A binder for this site on the Mce-associated membrane protein from Aeromicrobium sp. Root495 must cover a chemically mixed surface. Aromatic and aliphatic side chains from helices and strands offer nonpolar packing, but they lie among lysine, arginine and glutamate residues whose charges need either solvent or a partner. The design considered here is a 92-residue minibinder. All structures and binding effects are computed, not measured.

Target sequence: MLANVAFLVVQDPSADALSEDEQTALTSAEARVGAMLTFSHSDLQADLSVARSNATGSFQKKYSRLLDSIVASSAGREKVTTRSVVTSAGVERTRGSSVTVLALVRSTTTVGSRKPAAEQLQLRVTLRPVQGQWLISDLRPI

Starting binder sequence: MSKKSKSMLSLVYLFLRIYFKIFALKGRKITPEEAEAFSKFLEEARKSPESRRKAAKEFEEIAKDNKDLLEFFKEMFKVMDEFAKEEEEEEQ

Structure prediction before any mutation:
Amino acid sequence: MLANVAFLVVQDPSADALSEDEQTALTSAEARVGAMLTFSHSDLQADLSVARSNATGSFQKKYSRLLDSIVASSAGREKVTTRSVVTSAGVERTRGSSVTVLALVRSTTTVGSRKPAAEQLQLRVTLRPVQGQWLISDLRPI
Amino acid sequence: MSKKSKSMLSLVYLFLRIYFKIFALKGRKITPEEAEAFSKFLEEARKSPESRRKAAKEFEEIAKDNKDLLEFFKEMFKVMDEFAKEEEEEEQ
């Protein structure tokens, strides 16, 4: 009887716990995604540094170039702040060394002292281990 | 979604949408015609390079008297086009 209960718990997906790697990747996604989608006119160099430190691989280079383009554009001349916070996240799958997380993000944009405007985003985030850290190797809207 | 997800283009579209709202929030007037043309651009831009270029020209004509919005749109469209070319080259 009790041995069969242990077997059923192992086979029941609703009873499964995340592995240590999956839990660490999920926690990293919650922190890093918000940081990568947060930028301010007043501290753009820090924003670029954060973007590079949160991402890896070819995605890191492409995302850094996108941020550089935004800084060079009229957005860099505007007093605009966008702050993003992951409000909910879960592991979608683990494939090899990559963990994919589905995240709900609240992105709030403020222009000067005007009333903030908010948007809900749904993102698929892929993370890979790099030198003891889980960094973002892909980020895309759903 | 297409057969192969183009994550950088999708991110560019996301930022363009967010920034368009920023122009509206700054009190720069966005006419109903400009707003509709922008929505149509986003829809058409996902279909093909030809549809994207055609929709961009239509938006630019409608927004021609809104120079700051037009300047930003042209800058971001150029970035979008660069990423699209890179993704096509990586497929080969």

In the starting model, the binder's first helix runs across the target from Phe59, Tyr63 and Leu66 toward Val80, Thr109 and Glu119. Its fourth helix lies along the target stretch from Lys62 to Ser73. Every change is made in the binder, and each mutant is compared with the reference, meaning the best design so far. Changes are carried forward only when a mutant becomes the reference.

## Mutant 1: Ser7→Asn

Ser7, in the loop before the binder's first helix, rests against target Arg140. Ser7→Asn is evaluated for its effect on binding, and the predicted call is neutral. Asn7 forms a hydrogen bond to Arg140, while binder Phe15 gains target Phe39 and binder Leu14 loses target Pro141. These gains and losses may cancel.

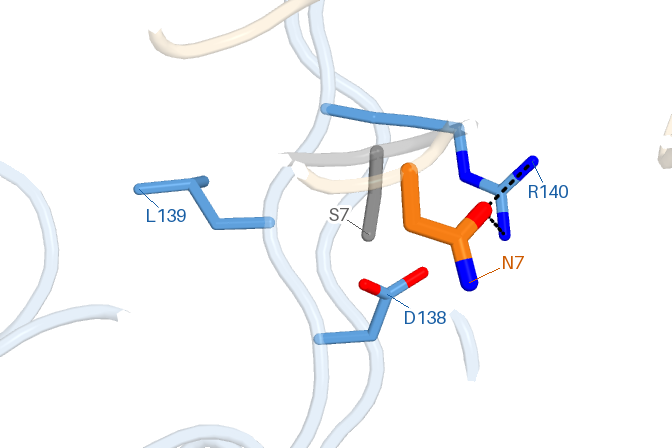
Ser7→Asn near target Asp138, Leu139 and Arg140, with the old side chain in gray, the new one in orange and target residues in blue. Only one of the repeated predictions is pictured each time, with dashes for its possible hydrogen bonds; some don't hold up in repeat predictions, and the text doesn't count them.

## Mutant 2: Phe83→His

Phe83, on the fourth helix, packs against target Lys62, Arg65 and Leu66. If histidine is introduced, the predicted verdict for binding is impairment. The complex cannot be modelled with confidence, so no new contacts can be assigned. A smaller, more polar ring is probably a poorer cover for leucine and for the hydrocarbon stems of lysine and arginine.

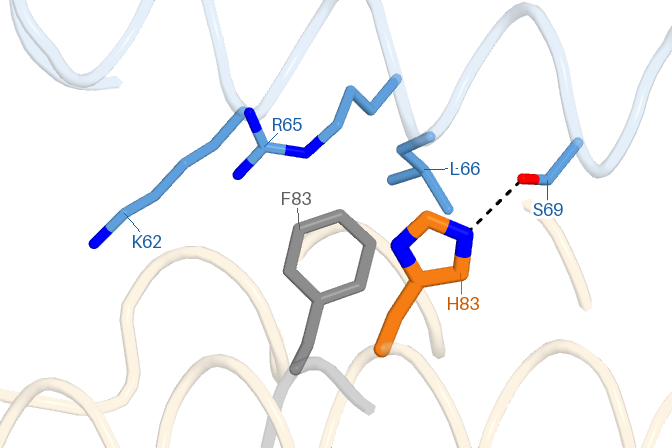
Phe83→His beside target Lys62, Arg65, Leu66 and Ser69.

## Mutant 3: Glu75→Thr + Phe83→Met

Both positions lie on the fourth helix, where Glu75 touches target Ser73 and Phe83 covers target Lys62, Arg65 and Leu66. Against the target, this mutant is predicted to perform worse than the reference. Its binding geometry is again uncertain. Methionine is nonpolar but lacks a flat, rigid face, which may matter here, although a contribution from Thr75 cannot be excluded.

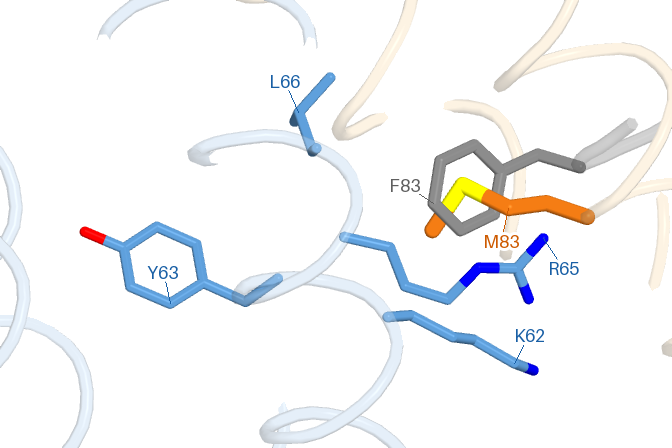
Phe83→Met beside target Lys62, Tyr63, Arg65 and Leu66.

## Mutant 4: Ser5→Asp + Met8→Phe

Ser5, in the N-terminal loop, has no persistent target contact, whereas Met8, on the first helix, packs against target Phe59, Lys62 and Leu66. Predicted binding under these changes is greatly improved, and this mutant becomes the reference.

Phe8 keeps the methionine's partners and also reaches target Tyr63 and Arg140, while Asp5 makes no lasting contact. Binder Lys6 and Ser7 gain backbone hydrogen bonds with Arg140, although binder Phe15 loses target Ile70. Fuller packing of a ring among the target's aromatic residues is a plausible explanation, but neither change is tested alone, so the gain belongs to the pair.

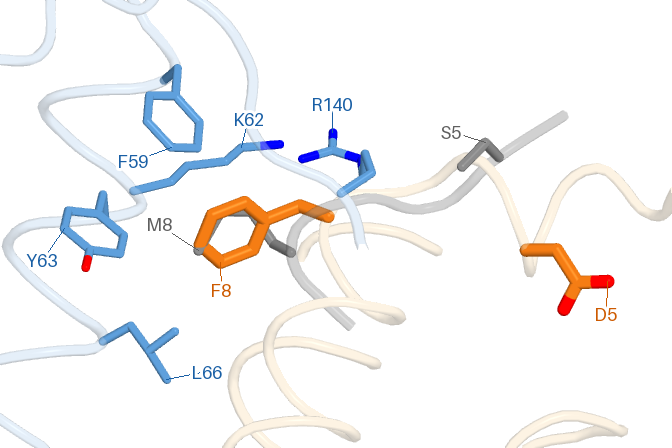
Ser5→Asp + Met8→Phe, shown with target Phe59, Lys62, Tyr63, Leu66 and Arg140.

## Mutant 5: Ser10→Gly + Glu86→Gln

Ser10, on the first helix, lies against target Pro141, and Glu86, on the fourth, forms a salt bridge with target Arg65. Once both changes are made, the predicted interaction is severely undermined.

Gly10 only grazes Pro141, and Gln86 retains a hydrogen bond to Arg65 without the charge pairing. Binder Leu11 and Leu14 also lose Pro141, and Leu11 loses target Tyr63, though binder Ile22 gains target Val111. Glycine may loosen the helix, and the neutral amide should attract arginine less; the two effects cannot be separated.

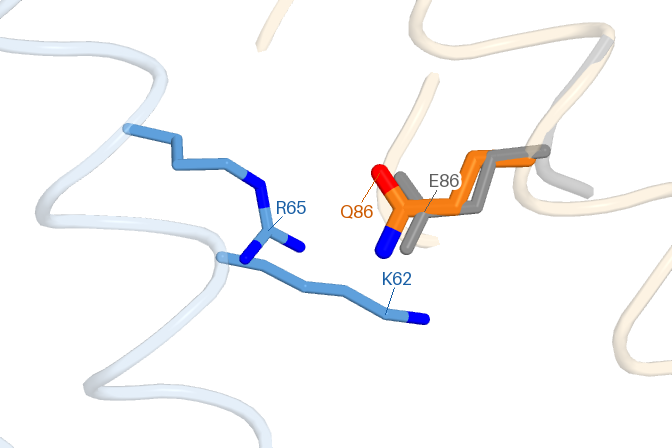
Glu86→Gln near target Lys62 and Arg65.

## Mutant 6: Leu11→Trp

Leu11, on the first helix, sits among target Phe59, Tyr63, Leu66 and Pro141. Leu11→Trp is assessed for its effect on binding, and the prediction is strongly unfavorable. No reliable arrangement of the complex emerges. The indole is probably too bulky for a space that leucine already fills, and may prevent the helix from seating.

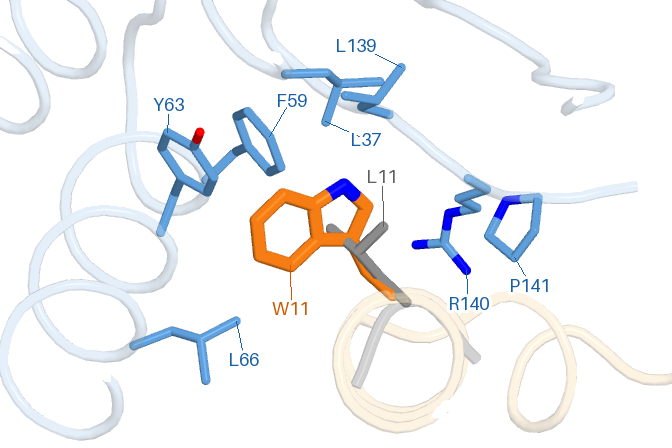
Leu11→Trp among target Leu37, Phe59, Tyr63, Leu66, Leu139, Arg140 and Pro141.

## Mutant 7: Phe83→Thr

In the present reference, Phe83 packs against target Arg65 and Leu66. If threonine is introduced, the expected result for binding is a large impairment.

Thr83 makes no sustained contact with the target. The backbone hydrogen bonds from binder Lys6 and Ser7 to target Arg140 disappear, as does the packing of binder Leu11 on target Pro141. New contacts, including a hydrogen bond from Ser7 to target Asp138, apparently do not compensate. Together with the histidine and methionine mutants, this suggests that position 83 needs a broad, nonpolar ring.

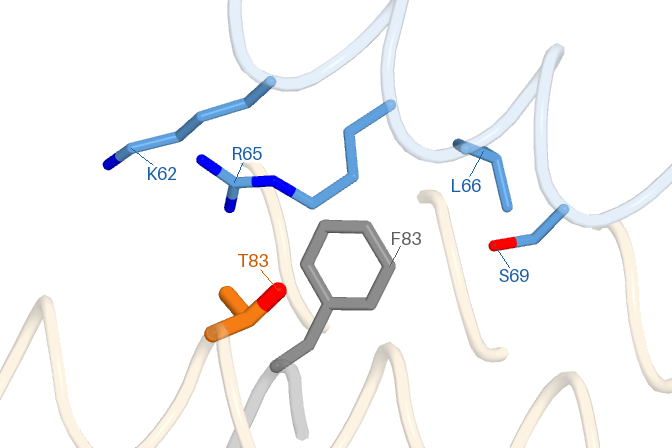
Phe83→Thr beside target Lys62, Arg65, Leu66 and Ser69.

## Mutant 8: Glu86→Lys

Glu86 pairs with target Arg65 from the fourth helix. The Glu86→Lys mutant is predicted to perform far worse than the reference. Lys86 places a positive charge close to the arginine, and contacts shift elsewhere, with binder Phe15 gaining target Phe39 and Ile70 but losing Val71. Replacing attraction with repulsion is the likely cause. The importance of the acid also fits the result for the mutant containing Gln86.

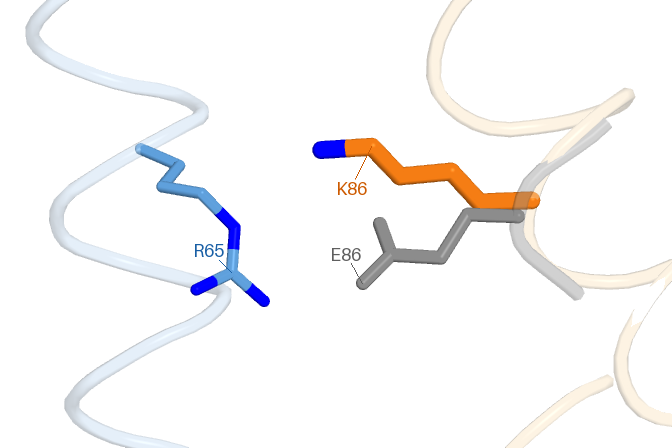
Glu86→Lys near target Arg65.

## Mutant 9: Tyr19→Gln

Tyr19, on the first helix, packs against target Ile70, Val71 and Ser74. Computed binding under Tyr19→Gln is improved, and this mutant becomes the reference. Gln19 keeps only Ile70, and binder Leu11 loses target Tyr63, so the contacts do not explain the gain. A slimmer, flexible side chain may be easier to accommodate beside this target helix.

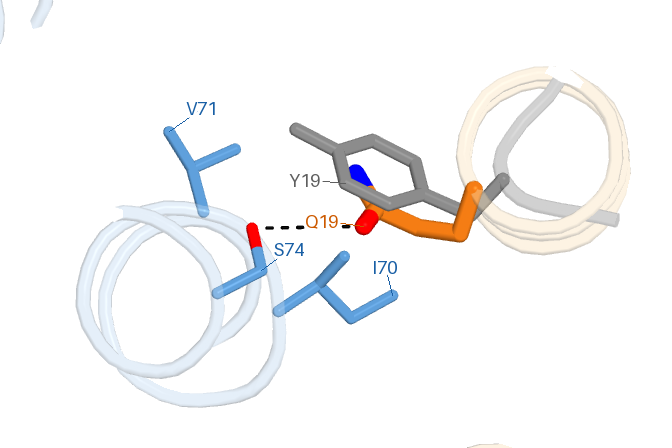
Tyr19→Gln beside target Ile70, Val71 and Ser74.

## Mutant 10: Ala84→Val

Ala84 lies on the fourth helix and has no regular contact with the target. Once Ala84→Val is made, the predicted interaction is preserved as in the reference. Val84 likewise stays clear of the target, which probably explains the tolerance. Elsewhere, binder Leu11 regains target Tyr63, and binder Lys26 loses its backbone hydrogen bond with target Arg114.

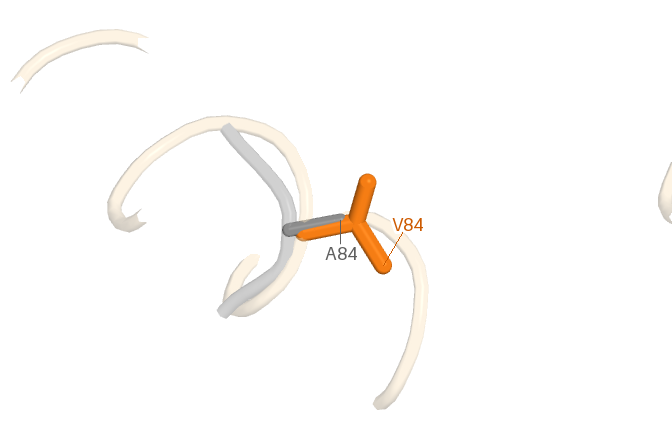
Ala84→Val, with no target residue close enough to be drawn.

## Mutant 11: Leu14→Met

Leu14, on the first helix, packs against target Leu121 and Pro141. Leu14→Met is evaluated for its effect on binding, and the predicted call is favorable; this mutant becomes the reference. Met14 has the same partners, but binder Leu11 and Phe15 both gain packing on target Tyr63. The unbranched side chain may adapt better to the strand surface and let its neighbors settle more closely.

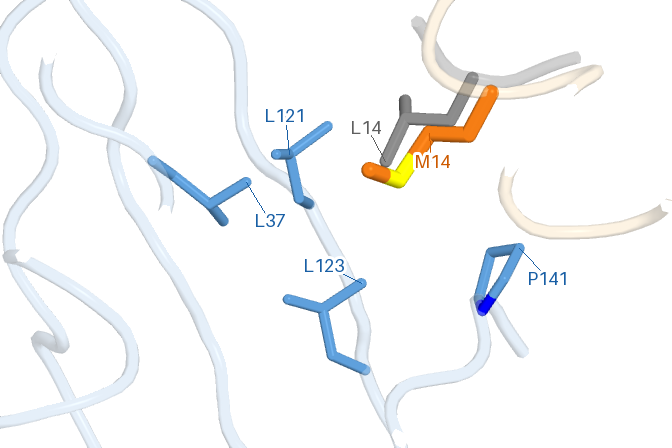
Leu14→Met near target Leu37, Leu121, Leu123 and Pro141.

## Mutant 12: Glu90→Gln

Glu90, near the binder's C-terminus, forms a salt bridge with target Lys62. If glutamine is introduced, the predicted verdict for binding is essentially no change. Gln90 hardly reaches the lysine. A charge pair at the end of a helix is likely to be mobile and well solvated, which could explain why this one is dispensable.

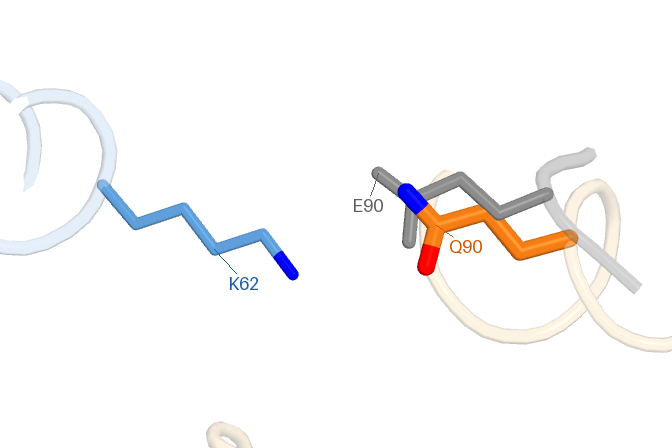
Glu90→Gln near target Lys62.

## Mutant 13: Lys21→Arg + Ile30→Val

Lys21, on the first helix, forms a salt bridge with target Glu119, while Ile30, in the following loop, has no stable target contact. This mutant is predicted to perform on par with the reference.

Arg21 keeps the salt bridge, packs against target Ala117 and Glu119, and donates a hydrogen bond to the backbone of target Ala118. Val30 remains off the interface, and binder Leu25 loses target Val111. Either basic residue appears adequate at position 21, since the added contacts bring the pair no net benefit.

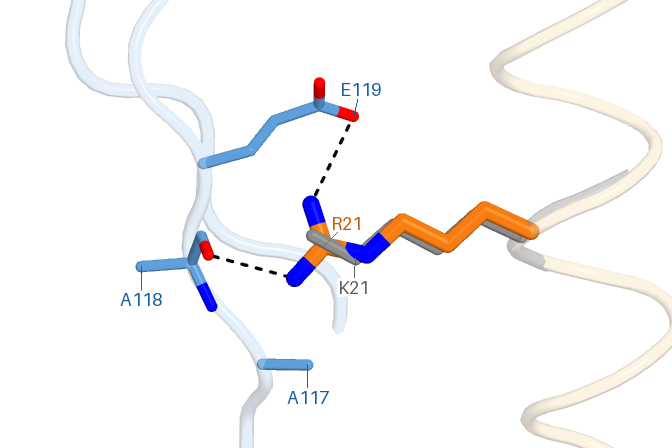
Lys21→Arg beside target Ala117, Ala118 and Glu119.

## Mutant 14: Phe8→Tyr + Glu75→Met

Phe8 packs against target Phe59, Lys62, Tyr63 and Leu66, whereas Glu75 only brushes target Ser73 and Ser74. Modelled binding under these changes is greatly impaired.

Tyr8 touches Lys62 and forms a hydrogen bond to its backbone, but loses Phe59, Tyr63 and Leu66. Met75 has no consistent partner. The hydroxyl may displace the ring from its nonpolar site, although the effect of Tyr8 is not isolated from that of Met75.

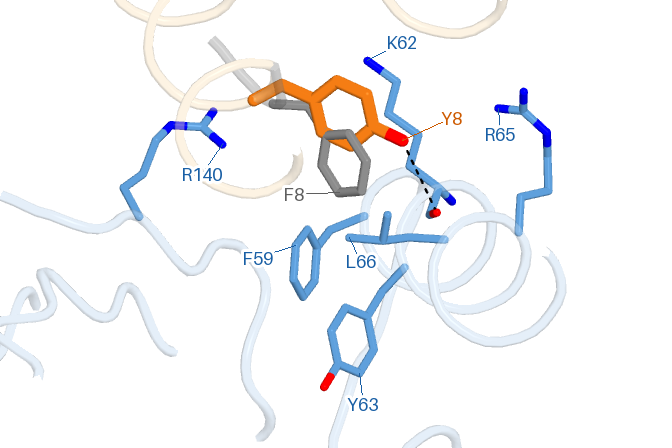
Phe8→Tyr near target Phe59, Lys62, Tyr63, Arg65, Leu66 and Arg140.

## Mutant 15: Ser10→Asp + Lys26→Ala

Ser10 contacts target Pro141. Lys26, at the end of the first helix, packs against target Glu78 and Val111 and makes a backbone hydrogen bond with target Arg114. With both changes made, the predicted interaction is preserved at about the reference level.

Asp10 still rests on Pro141, and Ala26 keeps the backbone bond, which needs no lysine side chain. The lost packing may be offset by new salt bridges, from binder Arg28 to target Glu78 and from binder Glu75 to target Arg77.

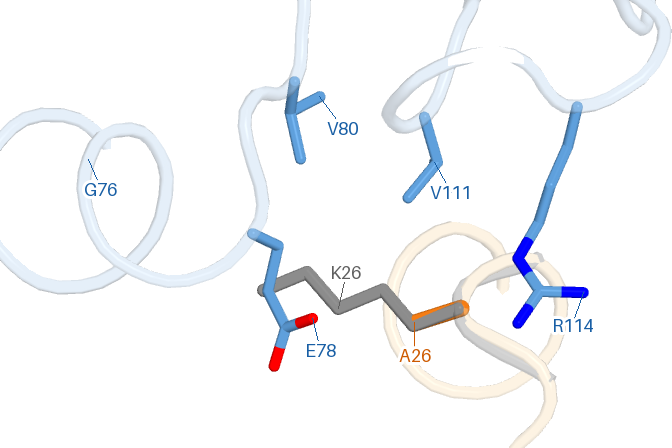
Lys26→Ala near target Gly76, Glu78, Val80, Val111 and Arg114.

## Mutant 16: Glu75→Lys

Glu75 lies at the edge of the interface, in light contact with target Ser73 and Ser74. Glu75→Lys is assessed for its effect on binding, and the prediction is neutral. Lys75 only skims Ser73. Tolerance of a charge reversal suggests that this position contributes little, and points indirectly to positions 83 and 8 in the earlier paired changes.

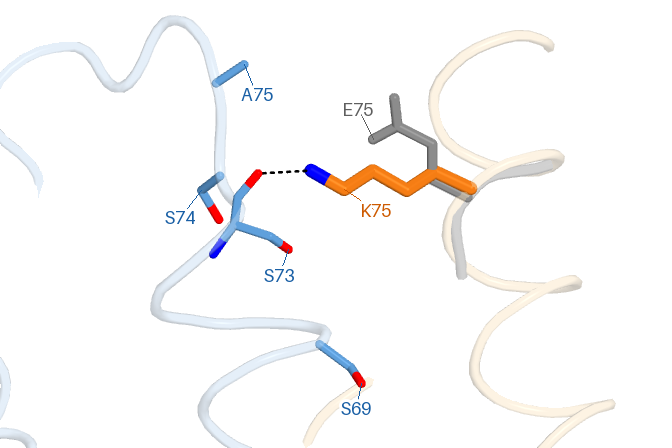
Glu75→Lys near target Ser69, Ser73, Ser74 and Ala75.

## Final design and preferences of the site

The best design is mutant 11, which carries Ser5→Asp + Met8→Phe + Leu14→Met + Tyr19→Gln. Its interface is modelled with confidence, and its predicted binding is far better than that of the starting design.

Final binder sequence: MSKKDKSFLSLVYMFLRIQFKIFALKGRKITPEEAEAFSKFLEEARKSPESRRKAAKEFEEIAKDNKDLLEFFKEMFKVMDEFAKEEEEEEQ

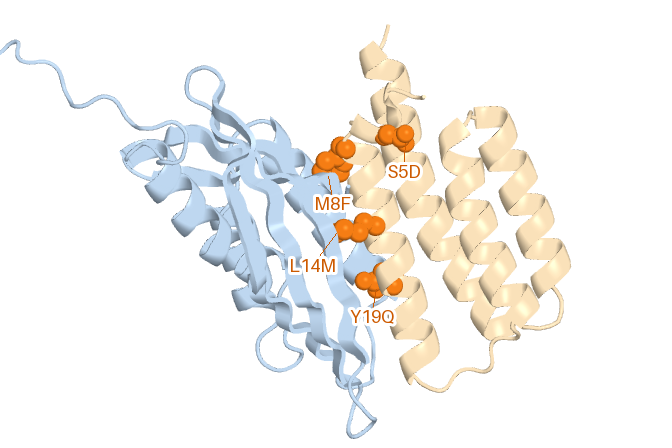
The whole final complex, with the target in pale blue, the binder in pale orange and side chains that differ from the start as orange spheres.

The predictions favor a closely fitted nonpolar face on the binder's first helix: phenylalanine at position 8 and leucine at 11 against the target patch around Phe59 and Tyr63, and flexible methionine at 14 against target Leu121 and Pro141. Glutamine is preferred to tyrosine at 19. Binder Val12, Phe15, Ile22 and Leu25 extend this face, and binder Arg17 pairs with target Glu119, but these residues are not varied. On the fourth helix, the predictions favor phenylalanine at 83 over target Arg65 and Leu66, with glutamate at 86 opposite Arg65.

Binder positions 7, 75, 84 and 90 accept some substitution, as do 10, 21, 26 and 30 in paired changes. The predictions argue against tryptophan at 11, smaller or more polar residues at 83 and a positive charge at 86. On the weaker evidence of paired changes, they also argue against tyrosine at 8, glycine at 10 and neutralizing the acid at 86.